# Mutating a minibinder against bacterial acyl carrier protein

Target, bacterial acyl carrier protein: MSAEIEAKVIKIVGDQLNVDESEINPDSSFVDDLGADSLDTVELVMAFEEEFDIEIPDDDAESIQTVQNAIDYIASKTE

Starting minibinder: NLEGLSGEERRKAIARREVKAIFRARARAGLAPLRPELIRRGIDTRSKPALPLALSVHAFFTRQRNRVIREIDQ

Predicted starting complex, target first:
């Protein structure tokens, strides 16, 4: 169900933040755990929009703070 | 993506993809100078006030993108 989305999200996060995928967990916070800043967060949002062909409004983007938040959001828009 | 689509629908799908790519590039270009500008002003880019500023750049280009997408869909 969400395993494919999870794998893609983890790859995108690892690529964008230069973090090994083995260090990325669903509960990882982009800013607190993975070293992202606010600009990195917006770039992640844009990468998710591109990969999954969805639109993420600003209000929704503000709530996407962890890998799991991203997975859940993307699943809700692609199912 | 293209299977079963009329020629017009296929052209629209390709055009939408191209527009999305253009506006993603424009948003990246708009974000690129924001980080050094915030740093020059002494604003912590990890801070909560920095997020709305970065999001406003994304929102601006998203609105422009959607206006163009609506024209394609007509």
């Amino acid at each position: 169900m969400s395993a494919e989305i999870e794998a893609k999200v983890i790859k995108i996060v690892g690529d964008q933040l230069n973090v090994d995928e083995s260090e990325i967990n669903p509960d990882s916070s982009f800013v607190d755990d993975l070293g992202a800043d606010s600009l990195d967060t917006v770039e992640l949002v844009m990468a998710f929009e591109e990969e999954f062909d969805i639109e993420i409004p600003d209000d929704d983007a503000e709530s996407i703070q962890t890998v799991q938040n991203a997975i859940d959001y993307i699943a809700s828009k692609t199912e | 993506n293209l299977e079963g689509l009329s020629g017009e629908e296929r052209r629209k799908a390709i055009a939408r993809r191209e527009v999305k790519a253009i506006f993603r590039a424009r948003a990246r270009a708009g974000l690129a100078p924001l980080r050094p500008e915030l740093i020059r002003r002494g604003i912590d880019t990890r801070s909560k006030p920095a997020l709305p500023l970065a999001l406003s750049v994304h929102a601006f280009f998203t609105r422009q993108r959607n206006r163009v997408i609506r024209e394609i869909d007509q």

All structures and binding effects here are computed, and would need experiments to confirm them.

## Arginine 35 to glutamate, arginine 46 to histidine

Binder Arg35 forms salt bridges with target Asp37 and Asp40 and rests against Leu39, while binder Arg46 touches Asp37. The predicted call on replacing both: far worse. No reliable bound structure emerges, plausibly because positive charge is lost and negative charge added beside the target's aspartates.

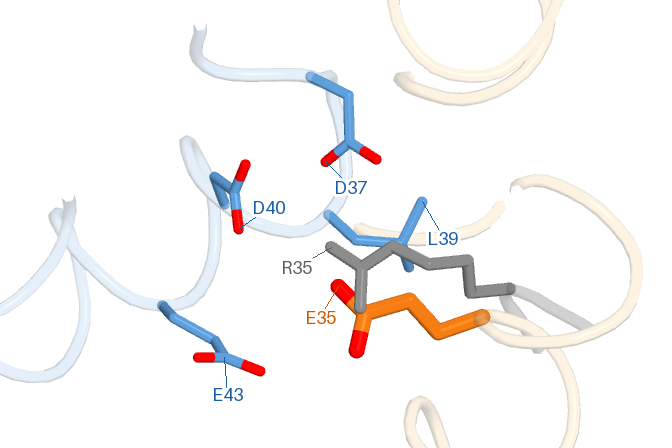
Arginine 35 to glutamate, overlaid on the parent's pose, with the old side chain gray, the new one orange, and target Asp37, Leu39, Asp40 and Glu43 blue. Each close-up shows one of several predicted models, with close polar atoms joined by dashes; a bond that most other predictions lack is treated as absent in the text.

## Leucine 31 to phenylalanine

Leu31, in the binder's first helix, sits against target Leu39, Val42 and Glu43. Phenylalanine versus the parent sequence: weaker predicted binding. The ring touches the same residues, so the contacts do not explain the loss, though its shape may fit less well.

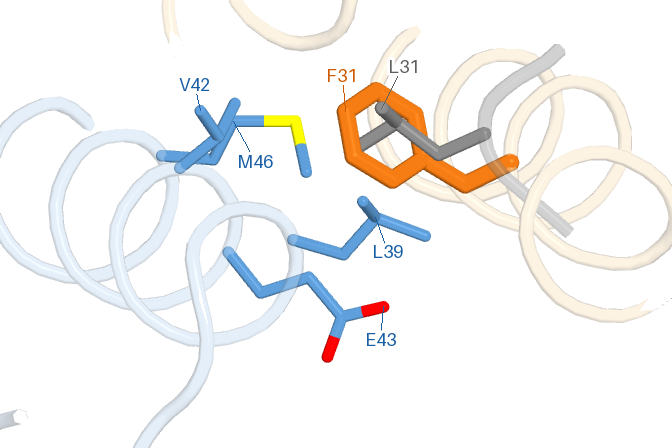
Leucine 31 to phenylalanine, with target Leu39, Val42, Glu43 and Met46.

## Leucine 31 to arginine, alanine 54 to isoleucine

Binder Leu31 and Ala54 meet target Leu39 and Val42 from different helices. Built from the parent sequence, this mutant is predicted to be much the weaker binder. Its position on the target is uncertain. Charge on a hydrophobic patch, crowding where alanine sat, or both could be responsible.

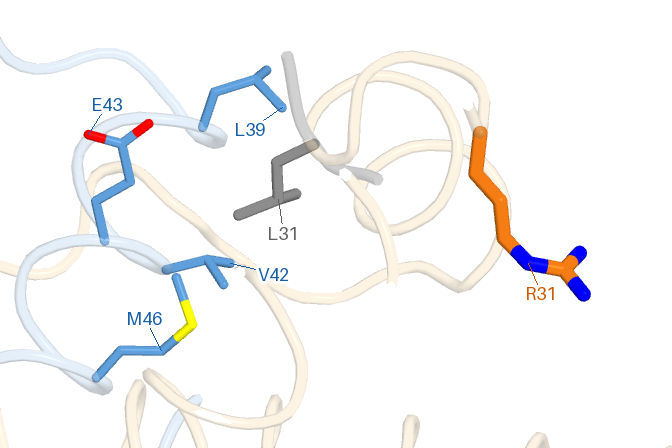
Leucine 31 to arginine, overlaid on the parent's pose, with target Leu39, Val42 and Glu43.

## Arginine 35 to glutamate

Here binder Arg35, the partner of target Asp37 and Asp40, changes alone. The computed call: worse. The mutant has no dependable pose, consistent with repulsion replacing attraction. The larger loss in the earlier pair suggests that histidine 46 adds a cost there.

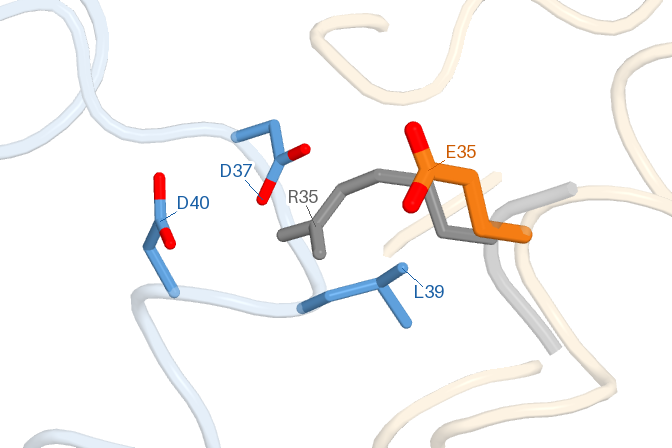
Arginine 35 to glutamate, with target Asp37, Leu39 and Asp40.

## Arginine 46 to glutamate

Arg46, in the binder's loop, lies against target Asp37. Glutamate versus the parent sequence: weaker, by prediction. No clear binding arrangement is found. Even without a salt bridge, arginine probably suits this acidic neighborhood better than another carboxylate does.

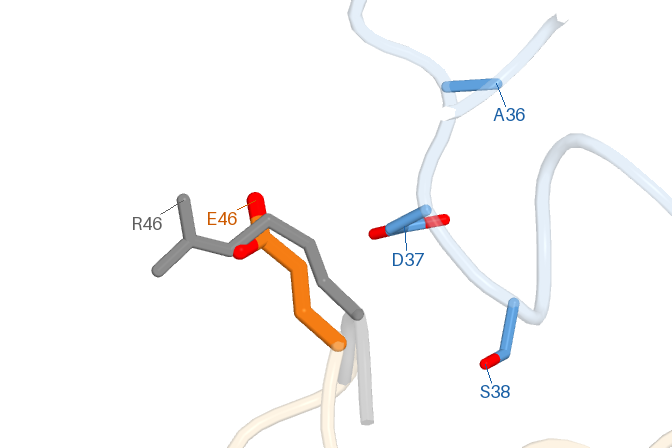
Arginine 46 to glutamate, with target Ala36, Asp37 and Ser38.

## Arginine 35 to proline

Binder Arg35 reaches target Asp37, Leu39 and Asp40 from within a helix. Made from the parent sequence, the proline mutant is expected to bind far more weakly. It cannot be placed reliably. Proline forms no salt bridges and lacks the backbone amide hydrogen, so it may also distort the helix.

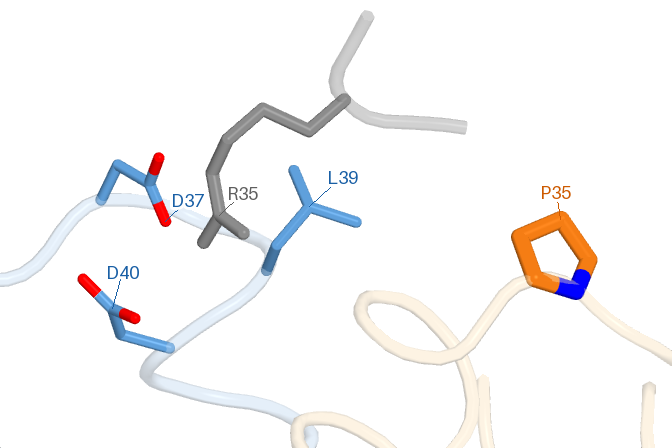
Arginine 35 to proline, overlaid on the parent's pose, with target Asp37, Leu39 and Asp40.

## Arginine 24 to aspartate, arginine 65 to valine

Binder Arg24 touches target Glu50, and binder Arg65 forms a salt bridge with target Glu55. The predicted call on this pair: far worse. The new contacts are uncertain. Both mutations remove positive charge facing an acidic surface, a likely cause, but their shares cannot be separated.

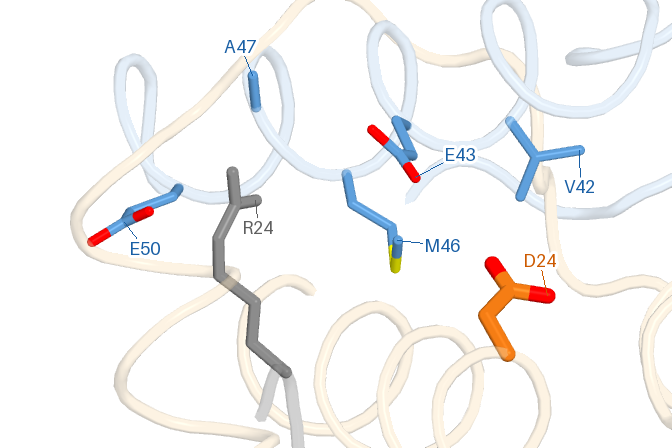
Arginine 24 to aspartate, overlaid on the parent's pose, with target Glu43, Ala47 and Glu50.

## Leucine 51 to asparagine, leucine 55 to arginine

In the binder's second helix, Leu51 meets target Ser38 through packing and a backbone hydrogen bond, while Leu55 covers target Val42, Asp58 and Glu62. This pair versus the parent sequence: much weaker modelled binding. No convincing complex results. Two polar replacements may strip away hydrophobic cover, despite the acids available to arginine.

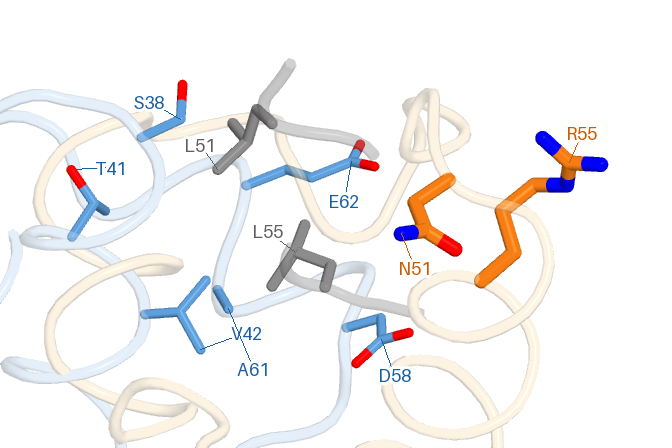
Leucine 51 to asparagine and leucine 55 to arginine, overlaid on the parent's pose, with target Ser38, Val42, Asp58 and Glu62.

## Proline 36 to glutamate, histidine 58 to lysine

Binder Pro36 has no consistent target contact, while binder His58 touches target Val42 and Met46 and hydrogen-bonds to Glu49. Built from the parent sequence, this mutant is the stronger predicted binder, and both mutations are carried forward.

Lys58 keeps the packing, adds target Val45, forms a salt bridge with Glu49 and hydrogen-bonds to the Ile56 backbone. Elsewhere, binder Arg28 gains packing against target Glu43, and binder Leu51 loses its hydrogen bond. Lysine seems well suited, laying its carbon chain across hydrophobic residues and delivering a charge beyond them. Removing a helical proline may also help, so neither mutation earns sole credit.

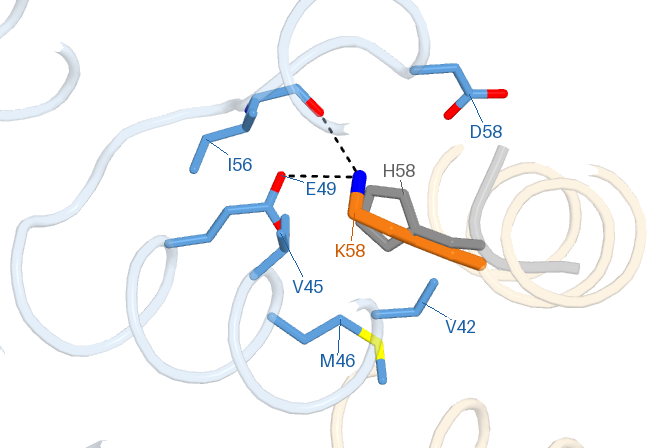
Histidine 58 to lysine, with target Val42, Val45, Met46, Glu49 and Ile56.

## Leucine 38 to lysine, lysine 58 to valine

Binder Leu38 only grazes target Leu39, whereas binder Lys58 stretches from target Val42 to Glu49. The computed call on changing both: far worse. The pose becomes unreliable. Short, uncharged valine could not keep lysine's polar contacts, although the mutation at 38 may contribute too.

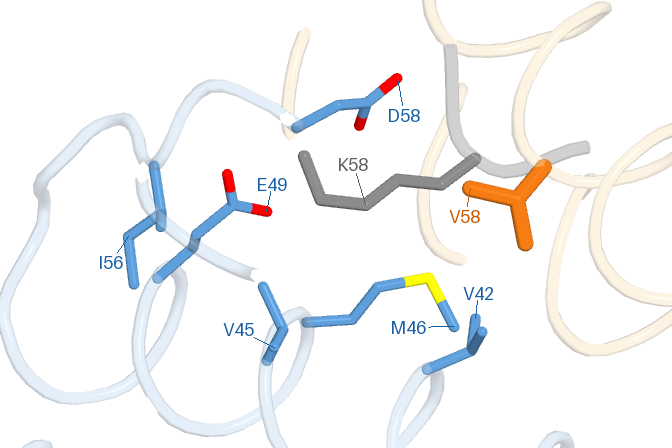
Lysine 58 to valine, with target Val42, Val45, Met46, Glu49 and Ile56.

## Proline 33 to leucine

Pro33, in the binder's first helix, makes no lasting contact with the target. Leucine versus the parent sequence: stronger predicted binding, so the mutation is kept. Leucine makes no lasting contact either, leaving the gain unexplained by the interface. It may steady the helix that presents binder Leu31, Leu34 and Arg35.

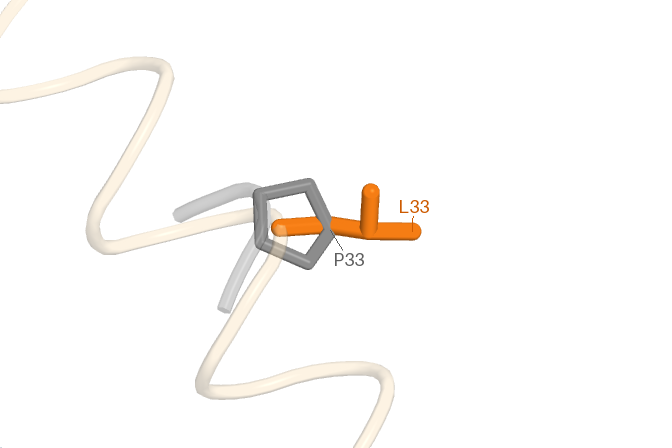
Proline 33 to leucine, with no target residue near enough to draw.

## Leucine 38 to phenylalanine, leucine 51 to lysine

Binder Leu38 brushes target Leu39, and binder Leu51 rests on target Ser38. Derived from the parent sequence, this mutant is modelled as the weaker binder. Phe38 now packs against Leu39 and Lys51 still meets Ser38, so the contacts offer no clear reason.

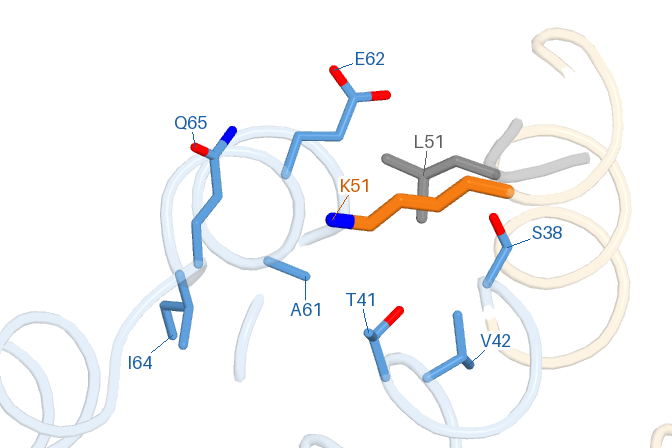
Leucine 51 to lysine, with target Ser38, Thr41, Val42 and Glu62.

## Threonine 45 to tryptophan

Thr45, in the binder's loop, hydrogen-bonds to target Asp37, nestles against Asp37 and Leu39, and makes backbone hydrogen bonds with Ser38. The predicted call on tryptophan: far worse. Only the packing against Asp37 survives. The bulky ring probably pushes the loop out of hydrogen-bonding position.

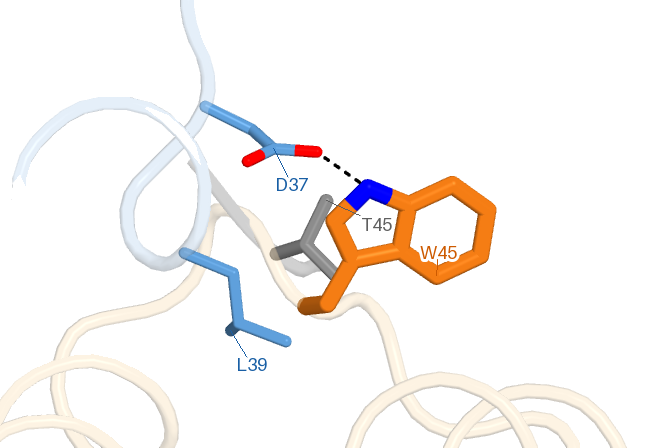
Threonine 45 to tryptophan, with target Asp37 and Leu39.

## Threonine 45 to glutamine

The same binder threonine, bonded to target Asp37 and Ser38, now becomes a longer polar residue. Glutamine versus the parent sequence: weaker computed binding. The packing and backbone bonds remain, but the hydrogen bond to Asp37 goes. This suggests that threonine's short reach puts its hydroxyl just where the aspartate can use it.

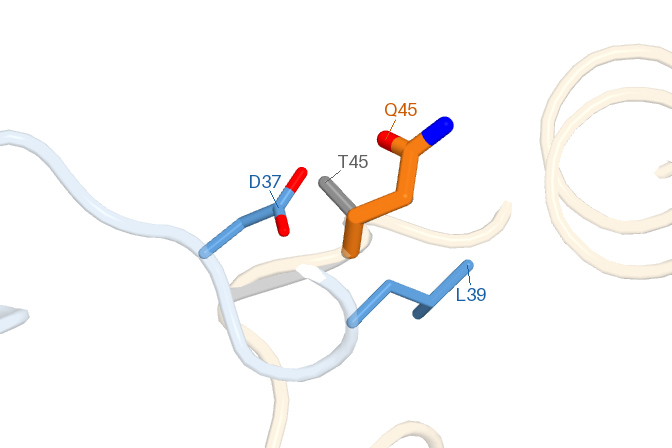
Threonine 45 to glutamine, with target Asp37 and Leu39.

## Lysine 48 to aspartate, proline 52 to arginine

Neither Lys48 nor Pro52, early in the binder's second helix, touches the target consistently. Built from the parent sequence, this mutant is predicted to be the stronger binder, and both mutations are retained.

Asp48 makes no stable contact, and Arg52 only skims target Glu62. Elsewhere, binder Leu31 picks up packing against target Leu39, while binder Arg46 gains contact with target Val31 and a backbone hydrogen bond to Ser38. The benefit may be indirect: aspartate often stabilizes the start of a helix, and replacing proline could let the nearby loop settle.

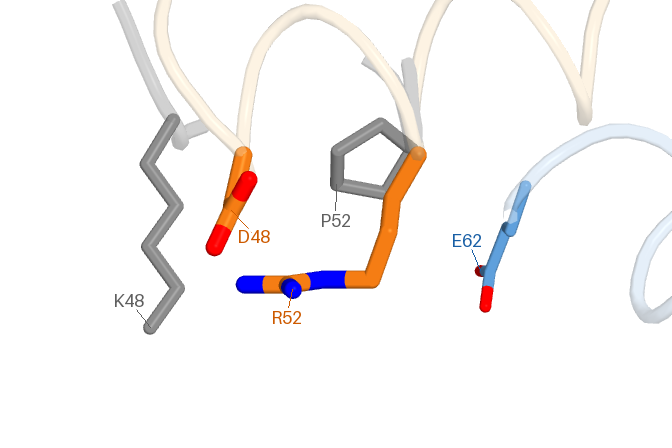
Lysine 48 to aspartate and proline 52 to arginine, with target Glu62.

## Leucine 31 to arginine, leucine 51 to tyrosine

Binder Leu31 now covers target Leu39 and Val42, and binder Leu51 touches target Ser38. The modelled call on replacing both: far worse.

Arg31 forms a salt bridge with target Glu43 but leaves Val42. Tyr51 adds contacts with target Val42 and Glu62, including a hydrogen bond to the Glu62 backbone. Meanwhile binder Thr45, Arg46 and Leu55 lose their packing against target Leu39, Val31 and Glu62, respectively. The new polar bonds apparently cannot repay the disturbed fit.

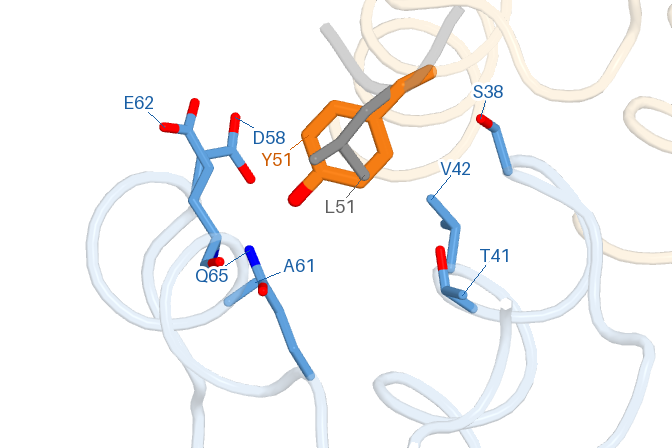
Leucine 51 to tyrosine, with target Ser38, Val42 and Glu62.

## Leucine 34 to tyrosine, leucine 51 to glutamine

Binder Leu34 leans on target Leu39, and binder Leu51 on target Ser38. Made from the parent sequence, this mutant is expected to be a far weaker binder. Both contacts persist, and Gln51 adds a hydrogen bond to target Thr41. However, binder Leu31 and Thr45 lose hold of Leu39, perhaps because tyrosine crowds that cluster.

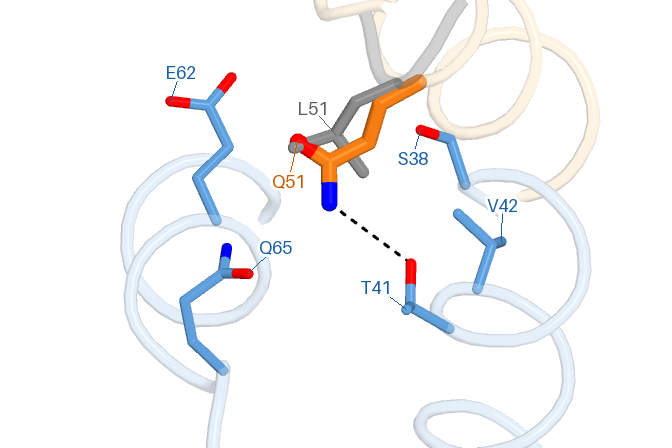
Leucine 51 to glutamine, with target Ser38, Thr41 and Val42.

## Leucine 51 to phenylalanine, alanine 59 to glutamate

Binder Leu51 contacts target Ser38, while binder Ala59 just reaches target Asp58. This pair versus the parent sequence: about equivalent in predicted binding, so neither mutation is kept.

Phe51 extends to target Val42 and Glu62, but Glu59 brings a like charge near Asp58. Binder Leu31 trades target Val42 for Glu43, and binder Thr45 and Arg46 lose some packing. Gains and losses may cancel.

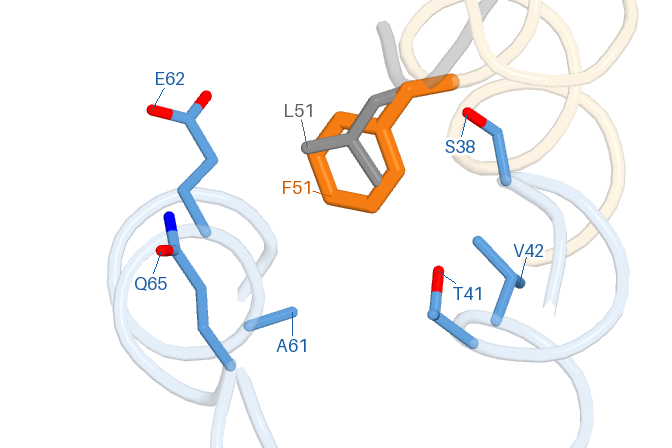
Leucine 51 to phenylalanine, with target Ser38, Val42 and Glu62.

## What this target wants from a binder

The best design carries proline 33 to leucine, proline 36 to glutamate, lysine 48 to aspartate, proline 52 to arginine and histidine 58 to lysine. It is predicted to bind far better than the starting design, with a confidently modelled interface.

Its sequence: NLEGLSGEERRKAIARREVKAIFRARARAGLALLREELIRRGIDTRSDPALRLALSVKAFFTRQRNRVIREIDQ

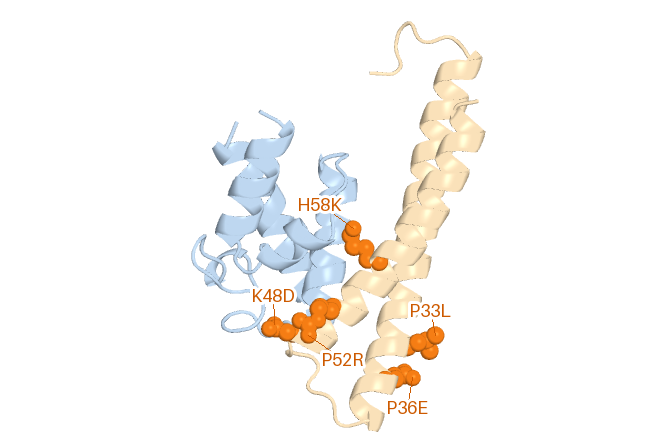
The final complex, with the target pale blue, the binder pale orange and the mutated side chains as orange spheres.

The predictions favor a hydrophobic center ringed by positive charge. Binder Leu31, Leu34, Ala54 and Leu55 cover the patch around target Leu39 and Val42, where modest aliphatic side chains appear to fit best. Around them, binder Arg35 pairs with target Asp37 and Asp40, and binder Lys58 combines packing with a salt bridge to target Glu49. Binder Lys20, Arg24, Arg28 and Arg65 meet further acids, though none is tested alone.

In the binder's loop, the predictions favor small, hydrogen-bonding Thr45 and positive Arg46 against target Asp37 and Ser38. They also favor replacing helical prolines outside the contact surface, most clearly at position 33. Position 51 never changes alone, so its preference remains open.

They disfavor acidic residues facing the target's acids, proline at 35, bulk at 31 or 45, and new polar contacts bought at the expense of packing around target Leu39 and Val42.